# Shaping a minibinder for an IS200-family transposase

A phenylalanine juts from a β-strand of the target, an IS200-family transposase from Clostridia, and the starting 85-residue minibinder closes around it. The binder's third strand pairs with that target strand, while its second helix lies across the ring and the neighbouring surface.

Target sequence: MNTYKSTRHAKFLINYHFVWIPKYRKDFLKDPEVKKTVEETIQELSKAYKFDILALEIMPDHIHLFISALPRHSPSELINVIKGATGRKIGQNFPQYKQKDSVWTRAYFVATAGNVSADTIKRYIESQWKVEKDG

Starting binder: MPESIRALVEYAKRVADKLGLRAEFQADEDEDDDEVVELEFKSDPGGIRVTFNLDDDEDPDDLRIFLRKILRTVLFYIKAAKREQ

The two are predicted to dock like this:
């Protein structure tokens, strides 16, 4: 008997807020063409992994990514795929930034926040741009 | 657990307590042997869960910068949880 009952987790998307940084404090994210490559790669992954990009802000020294995804995909699975794909594409398109190891740190931040609205989180992420503009 | 992570966790707990939120901390390995630190800020109802994946051979300067970037985000979530009550 299939006892697959509708539950809030089975029917709801989960919002994830990821933050990660370049390895060795490299500054390749300052390059507008690298930013474009990262954006395009994450957009391609959103189709393959069926997640929605709610906000993406690429700062000179870190990335904020806010997505809505099915509960089936673990946050570690999603971020590993995102780092892997973006890192490979950076090495392909920009040989001057290519590294033997990943261009990203292994460390990453993820938050899920059931009682903070997606709009509140999106506005916070977008405000990071204003801080970087002043620095 | 790296000392800088312990300091961040202790600071986050202190801020949460000041705001009337209960922070729960857990450090463990996940199913992939990744070192994971979880902070959960409980409110009634619901809460906010913040997770760090750590690598014990990470460059210490990378880790320091990373922790500074996420501290602002952790503080945002702690404060946002309070406002939502």
């Amino acid at each position: 008997m299939n006892t697959y009952k509708s539950t809030r987790h089975a029917k709801f998307l989960i919002n994830y807020h990821f933050v990660w940084i370049p390895k060795y404090r490299k500054d390749f994210l300052k390059d507008p063409e690298v930013k474009k490559t990262v954006e395009e790669t994450i957009q391609e992954l959103s189709k393959a992994y069926k997640f929605d990009i709610l906000a993406l802000e690429i700062m000179p020294d870190h990335i904020h990514l806010f997505i809505s995804a099915l509960p089936r995909h673990s946050p570690s699975e999603l971020i590993n795929v995102i780092k892997g794909a973006t890192g490979r594409k950076i090495g392909q398109n920009f040989p001057q930034y290519k590294q033997k190891d990943s261009v990203w740190t292994r460390a990453y931040f993820v938050a899920t926040a059931g009682n903070v609205s997606a709009d509140t989180i999106k506005r916070y992420i977008e405000s990071q741009w204003k801080v970087e503009k002043d620095g | 657990m790296p000392e800088s992570i312990r300091a961040l966790v202790e600071y986050a707990k202190r801020v949460a307590d000041k705001l009337g939120l209960r922070a729960e901390f857990q450090a463990d390995e996940d199913e992939d042997d990744d070192e994971v630190v979880e902070l959960e800020f409980k409110s009634d109802p619901g809460g906010i869960r913040v997770t760090f994946n750590l690598d014990d051979d990470e460059d210490p300067d990378d880790l320091r910068i990373f922790l500074r970037k996420i501290l602002r985000t952790v503080l945002f979530y702690i404060k946002a949880a309070k406002r939502e009550q």

The structures here are computed rather than measured, as is every verdict on whether a mutation strengthens, weakens or preserves binding. The phenylalanine is target Phe109. Each mutant is built on the best design so far, called the current lead, and compared with it.

## The paired strand and the helix beside it

Is the interaction with the target likely to be reinforced by R49E/F52W?

Prediction: No, it is likely undermined. Binder Arg49, in the third strand, forms a backbone hydrogen bond with target Thr112, which the glutamate only grazes. Binder Trp52 rests on target Phe109 as the phenylalanine did, but binder Tyr77 loses touch with that ring. Weaker strand pairing or crowding by the larger indole could be responsible.

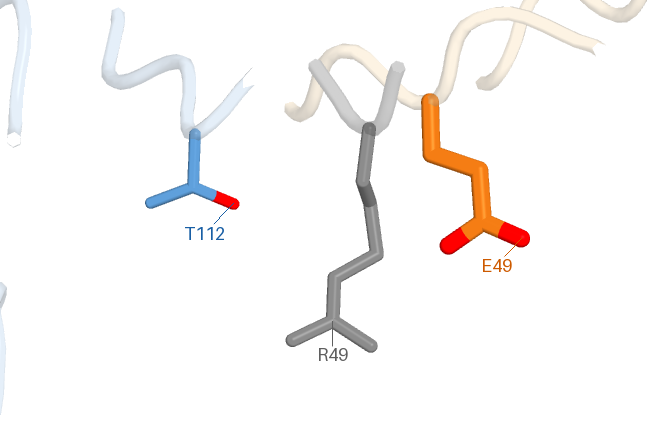
R49E beside target Thr112, with the old side chain in gray, the new one in orange and the target in blue. Here and below, any dashes link polar atoms that lie close in one sampled model; the text goes by what most predictions agree on, which may be fewer bonds.

Is the R49Q/F66M mutant an improvement over the current lead?

Prediction: No, it is a step backward. Binder Gln49 keeps the backbone bond to target Thr112. In the second helix, binder Phe66 lies against target Ile21, Ala107, Tyr108 and Phe109; methionine reaches target Trp20 but gives up Ala107 and Phe109. The cost cannot be assigned to either mutation alone.

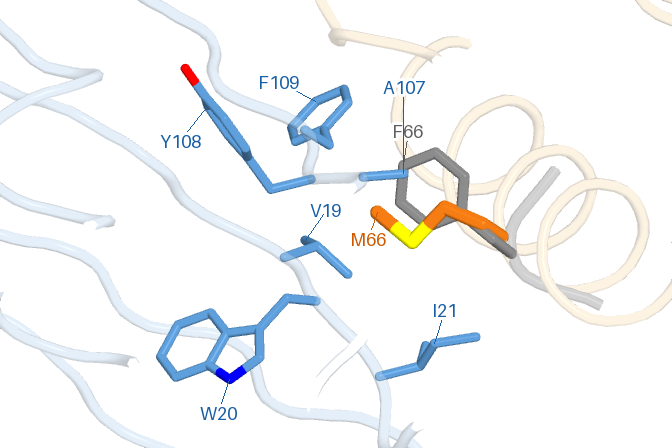
F66M among target Trp20, Ile21, Ala107, Tyr108 and Phe109.

Would F66V/K69L be considered an affinity-maturing change?

Prediction: No, modelled affinity stays flat, and the starting design remains the current lead. The small binder Val66 retains only target Ile21 and Ala107. Binder Leu69 stays against target His62 and trades the lysine's salt bridge with target Asp61 for contact with target Val19. This new nonpolar packing may offset the losses.

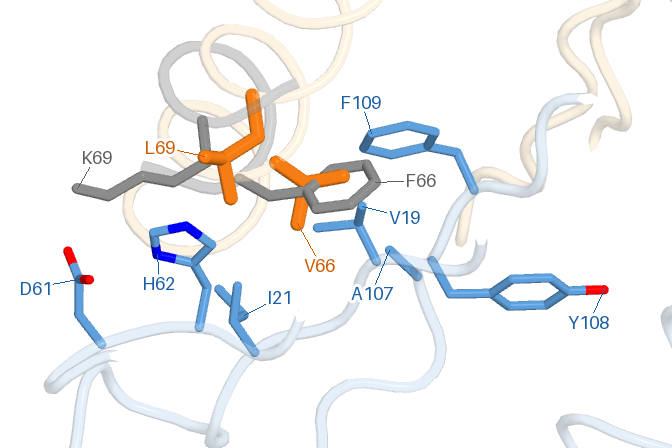
F66V/K69L with target Val19, Ile21, Asp61, His62 and Ala107 to Phe109.

## The acidic loop and the second helix

Put plainly, does A12L/D34M/E58D/R72E help or harm binding?

Prediction: It helps, and this mutant becomes the current lead. In the second strand, binder Met34 leans on target Arg106 where aspartate formed a salt bridge. In the loop, the shorter binder Asp58 loses the glutamate's hydrogen bonds to the backbone of target Arg106 and Ala107. Binder Glu72 drops a backbone hydrogen bond to target Tyr124 and sits near the like charge of target Glu132, while binder position 12, in the first helix, has no lasting target contact before or after.

These local changes do not explain the gain. It may arise elsewhere, since binder Gly47 now pairs with the backbone of target Gly114 and binder Val74 meets target Phe109.

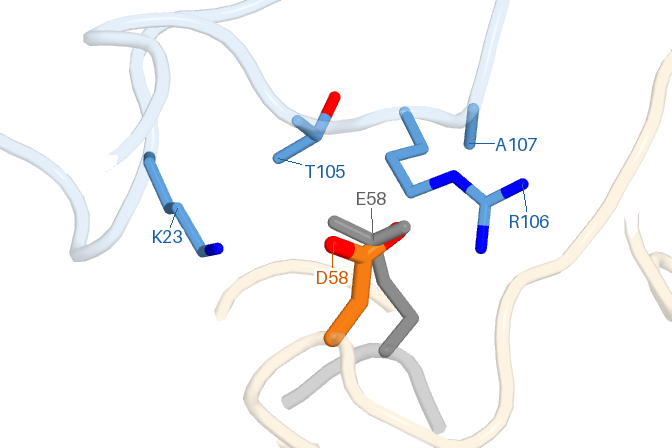
E58D near target Lys23, Thr105, Arg106 and Ala107.

Is F66W/E84Q likely to strengthen the interaction?

Prediction: No, it is likely left as is. Binder Trp66 keeps the phenylalanine's partners and adds target Val19 and Trp20. At the helix's far end, binder Gln84 loses the glutamate's hydrogen bonds to target Ser117 and Thr120. The effects may cancel, and neither mutation is kept.

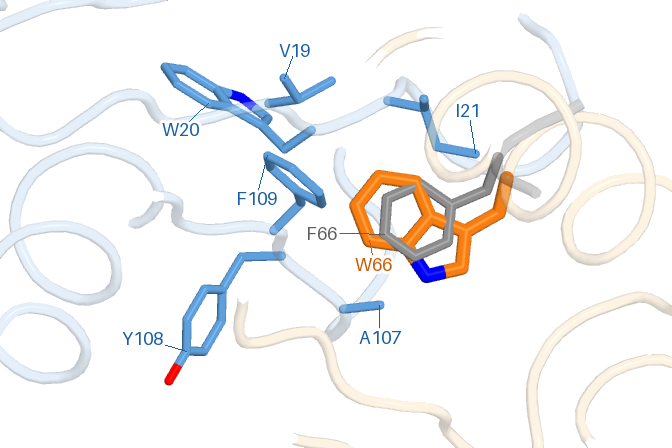
F66W with target Val19 to Ile21 and Ala107 to Phe109.

Does S43N/T73F improve on the current lead?

Prediction: No, it falls behind. Binder Asn43 loses the hydrogen bond that serine made from its loop to target Asn115. Binder Phe73 keeps the threonine's contact with target Phe109 and extends to target Val19, His64 and Tyr124, but binder Val74 comes off Phe109. The lost bond or the added bulk may outweigh the wider packing.

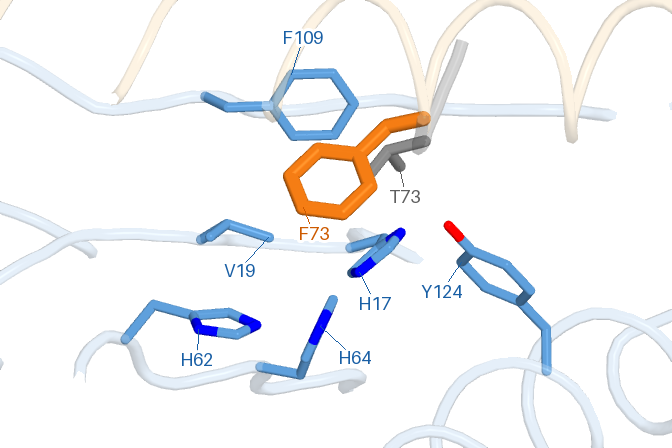
T73F amid target Val19, His64, Phe109 and Tyr124.

## Along the third strand and across to the helix

Would N53Y/I65L count as affinity maturation?

Prediction: Yes, predicted affinity matures, and both mutations are carried forward. Binder Tyr53 preserves the backbone pairing and packing with target Tyr108, though an additional hydrogen bond made by the asparagine goes. Binder Ile65 touched only target Arg25, whereas leucine also reaches target Ile21 and Asp61. An aromatic neighbour may suit Tyr108, and leucine's more distant branch point may fit better, but neither is tested alone.

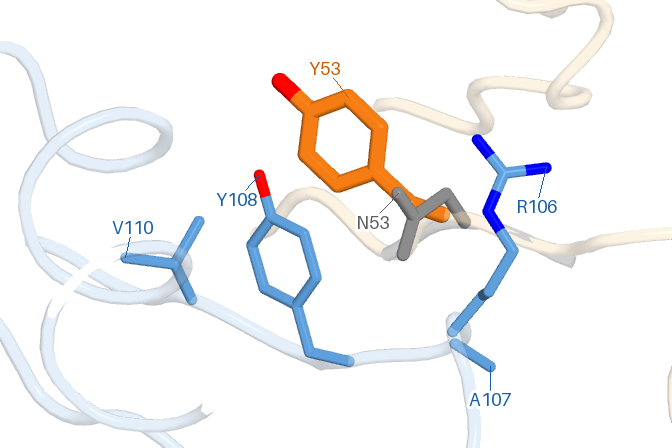
N53Y alongside target Arg106, Ala107, Tyr108 and Val110.

Does I48V/K82A help the binder or harm it?

Prediction: It helps, giving a new current lead. Binder Val48 sits on target Ala113 just as isoleucine did, and binder position 82 makes no stable target contact as lysine or alanine. The benefit may be indirect: binder Asp58 now bonds to the backbone of target Arg106, and binder Lys69 recovers its salt bridge with target Asp61. Against that, binder Glu84 loses hydrogen bonds to target Ser117 and Thr120.

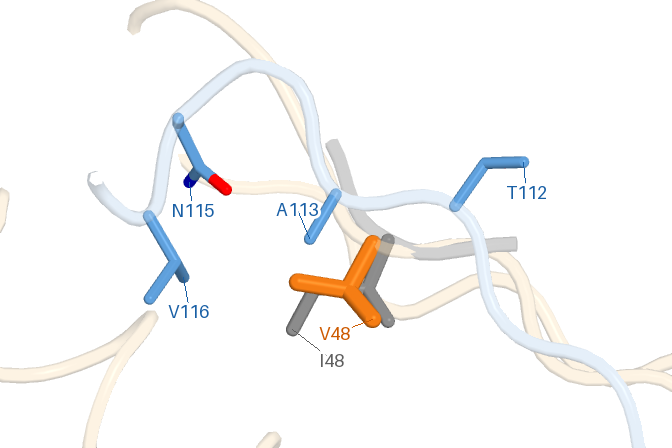
I48V near target Thr112, Ala113, Asn115 and Val116.

Is G46L/Y53E likely to reinforce the interface?

Prediction: No, it likely weakens it. Binder Leu46 adds a loop contact with target Gly114. Binder Glu53 stays paired with target Tyr108 and gains a hydrogen bond to it, but lacks the tyrosine's contact with target Val110. Binder Asp58 also lets go of target Thr105 and Arg106, perhaps because another negative charge unsettles the acidic loop.

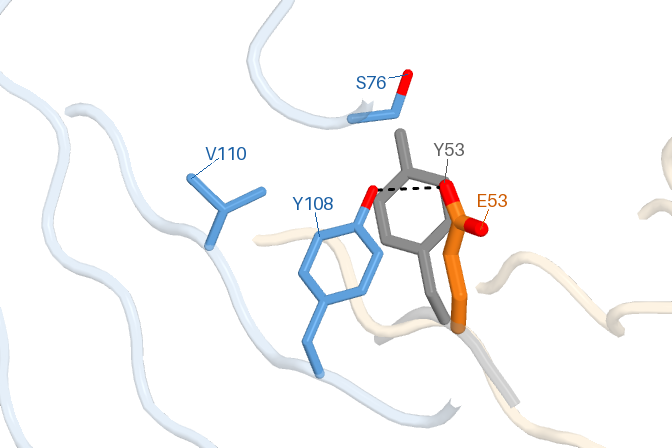
Y53E with target Ser76, Tyr108 and Val110.

Is the L65F/I70V mutant a better binder than the current lead?

Prediction: No, it is on par and is not adopted. Binder Phe65 keeps target Ile21 and Arg25 and adds target Asp61, which loses its salt bridge to binder Lys69. Binder Val70, a carbon shorter than isoleucine, holds target Phe109 but no longer reaches target Val19. These helix positions appear to allow some variation in hydrophobic size.

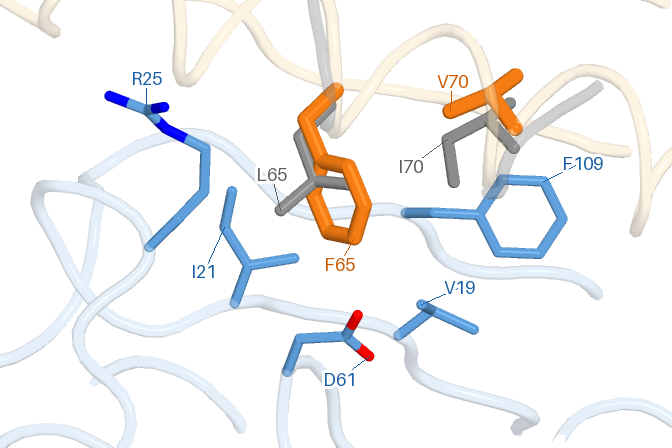
L65F/I70V facing target Val19, Ile21, Arg25, Asp61 and Phe109.

Would D32E/T51M/D58H/V74W mature affinity?

Prediction: No, computed affinity erodes sharply. Binder Thr51 pairs with the backbone of target Val110, but Met51 pairs with target Tyr108, suggesting that the strand has slipped out of register. Binder Glu32 and His58 lose the hydrogen bonds that both aspartates made with target Arg106. Binder Trp74 stays on target Phe109 while binder Phe52 leaves it. Any of the mutations could contribute to this rearrangement.

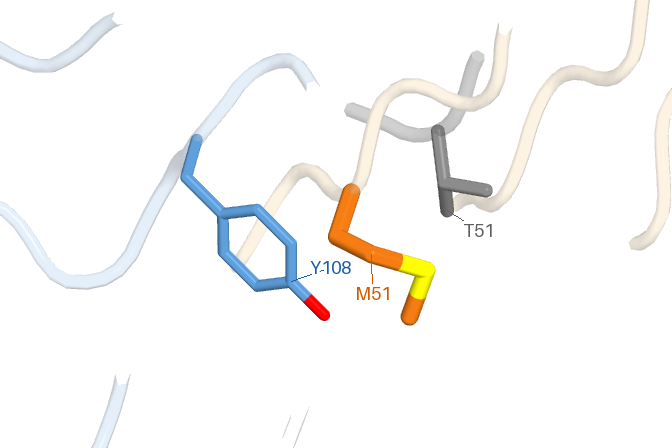
T51M beside target Tyr108, with the old binder laid onto the new pose.

## From target Arg106 to target Tyr124

In plain terms, is D55N/R68D good or bad for binding?

Prediction: Neither, really, so the current lead stands. Binder Asn55 replaces the aspartate's salt bridge to target Arg106 with a hydrogen bond, and nearby binder Asp57 forms a salt bridge there instead. The loop's spare acid probably compensates. Binder position 68 holds no steady contact with either charge.

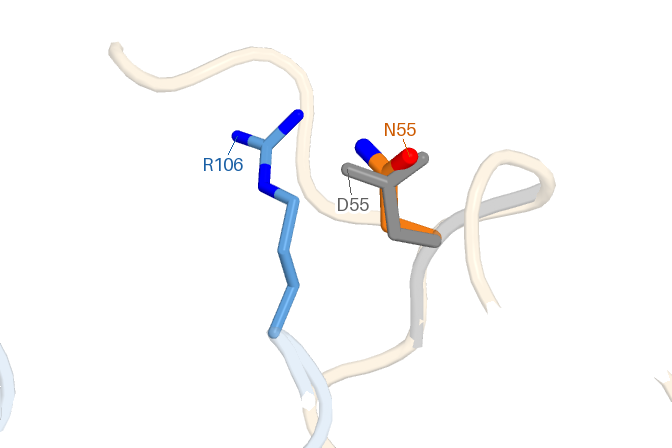
D55N next to target Arg106.

Should F66L/K69L be expected to reinforce the interaction?

Prediction: No, it likely changes little. Binder Leu66 keeps target Ala107 and Tyr108 but loses Phe109. Binder Leu69 again exchanges the salt bridge with target Asp61 for packing against target Val19. As with F66V/K69L, the ring at binder position 66 seems dispensable, at least alongside Leu69.

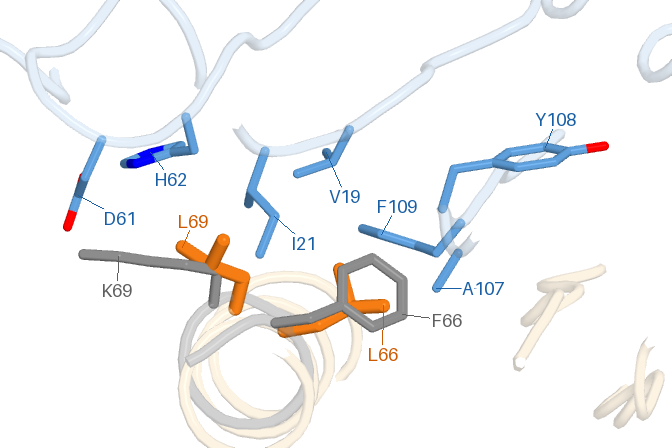
F66L/K69L among target Val19, Asp61, His62 and Ala107 to Phe109.

Is M34Q/Y53L/F76Y/E84V an advance on the current lead?

Prediction: No, it loses ground. Binder Gln34 gives up the methionine's contact with target Arg106, and binder Leu53 keeps target Tyr108 but not Val110. Binder Tyr76 gains a hydrogen bond to the backbone of target Thr120 while losing target Ile21. Binder Val84 touches target Asn115 as glutamate did. Several small packing losses may add up.

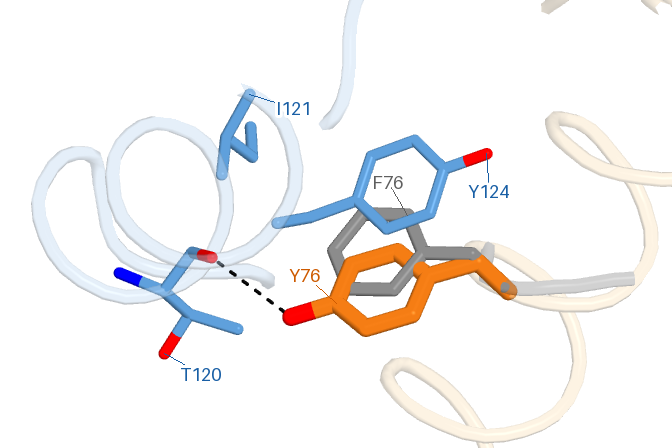
F76Y against target Thr120, Ile121 and Tyr124.

Does F52L/F76Y/Y77Q/A81S qualify as an affinity-maturing change?

Prediction: No, expected affinity drops steeply. Binder Tyr77 hydrogen-bonds to target His17 and nestles against it and target Ala111, Ala113 and Ile121; glutamine keeps only the bond. Binder Tyr76 retains just target Tyr124, and binder Arg49 unpairs from target Thr112. Binder Leu52 still meets target Phe109, and binder position 81 remains marginal. Lost aromatic packing is a plausible cause, though no mutation is isolated.

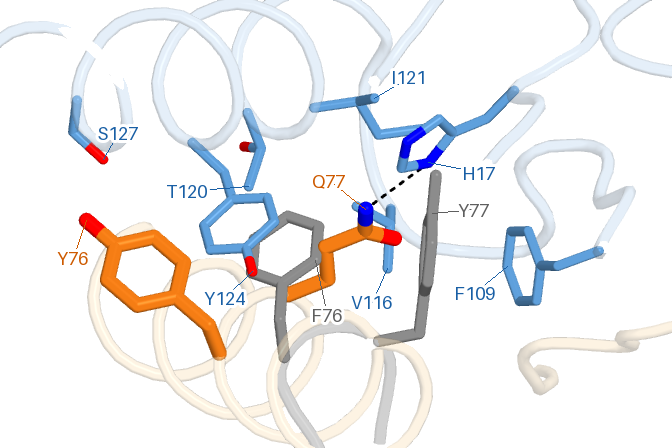
Y77Q and F76Y with target His17, Phe109, Thr120, Ile121 and Tyr124.

## The binder's N-terminus and both ends of its second helix

Does P2F/K79E help or hurt binding?

Prediction: Neither, and the current lead is unchanged. Binder Pro2, near the N-terminus, and binder Lys79, in the second helix, have no persistent contact with the target. Nor do their replacements, which probably explains why a new ring and a reversed charge matter so little.

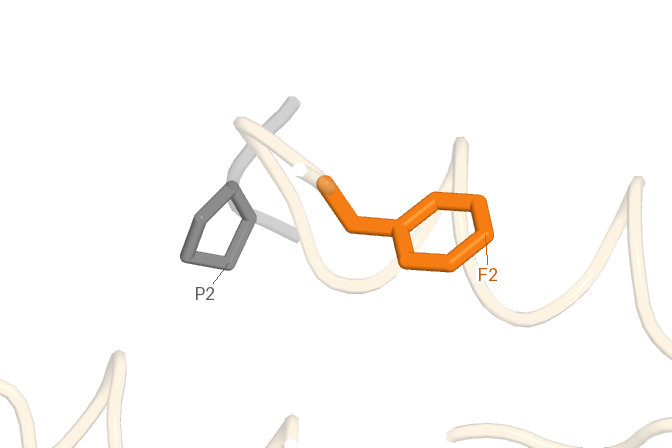
P2F with the old binder laid onto the new pose and no target residue close enough to draw.

Is the interaction likely to be tightened by I70V/F76M?

Prediction: No, it likely stays as it is. Binder Val70 again keeps target Phe109 and loses Val19. Binder Met76 holds target Tyr124 without the phenylalanine's reach to target Thr120 and Ile121. Binder Tyr77 picks up contact with target Phe109, which may make up the difference.

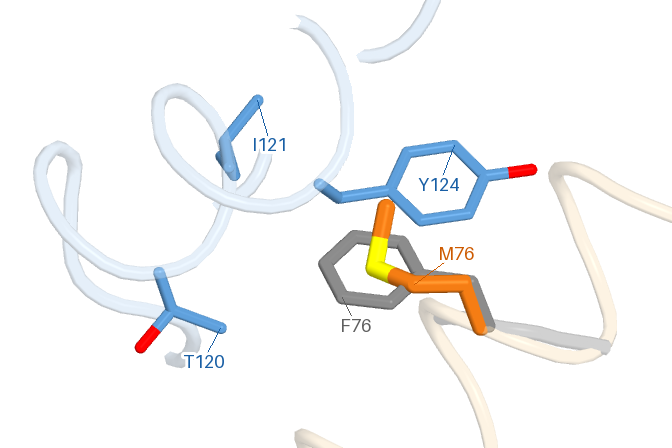
F76M beside target Thr120, Ile121 and Tyr124.

Is the F52N/D62W mutant an improvement for binding the target?

Prediction: No, it is a large step backward. Binder Asp62 forms a salt bridge with target Arg25 and hydrogen bonds to the backbone of target Tyr24 and Arg25. Tryptophan lies against the same region but supplies none of those polar links. Meanwhile, the small, polar binder Asn52 only brushes target Phe109, where phenylalanine packed against it. Either loss, or both, could explain the fall.

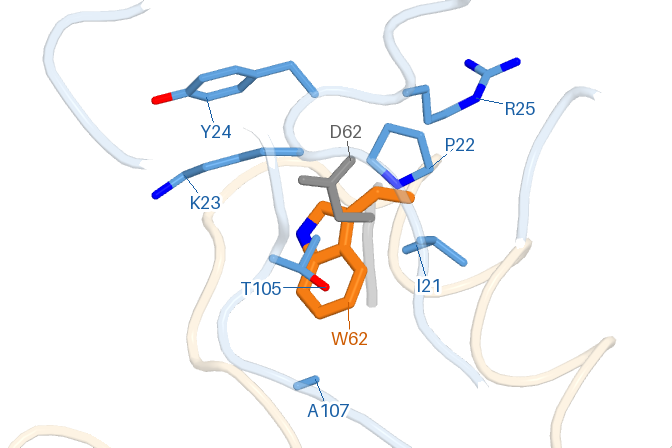
D62W near target Ile21 to Arg25, Thr105 and Ala107.

## The whole interface

The best design overall is the lead reached with I48V/K82A. It carries A12L/D34M/I48V/N53Y/E58D/I65L/R72E/K82A, has a confidently modelled interface, and is predicted to bind far better than the starting design.

Final binder: MPESIRALVEYLKRVADKLGLRAEFQADEDEDDMEVVELEFKSDPGGVRVTFYLDDDDDPDDLRLFLRKILETVLFYIKAAAREQ

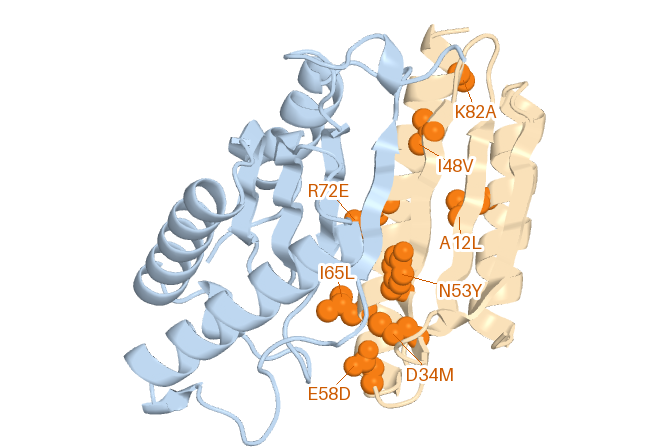
The final complex, with the target in pale blue, the binder in pale orange and the side chains that differ from the start as orange spheres.

What does this target want from a binder? The predictions favor a strand held in register, with binder positions 47, 49, 51 and 53 pairing with target Gly114, Thr112, Val110 and Tyr108. They also favor a largely nonpolar enclosure for target Phe109, supplied by binder Val50, Phe52, Phe66, Ile70, Thr73 and Val74. Because every mutant combines mutations, preferences at single positions remain inferences.

At one end, the models favor binder Asp62 against the target loop bearing Arg25, and an acidic binder loop beside target Arg106. At the other, they favor binder Tyr77, which offers both a ring for packing and a hydrogen bond to target His17. Binder Val48, Tyr53 and Leu65 accompany predicted gains. Binder positions 65, 66, 70 and 76 accept some other hydrophobic side chains, and position 69 takes leucine as well as lysine in the combinations tried.

The predictions disfavor mutants that replace binder Arg49 or Tyr53, put large aromatics at binder positions 73 or 74, swap the rings at 52 or 77 for polar amides, or remove the acids at 58 or 62. They favor preserving the strand pairing and polar anchors before adding bulk.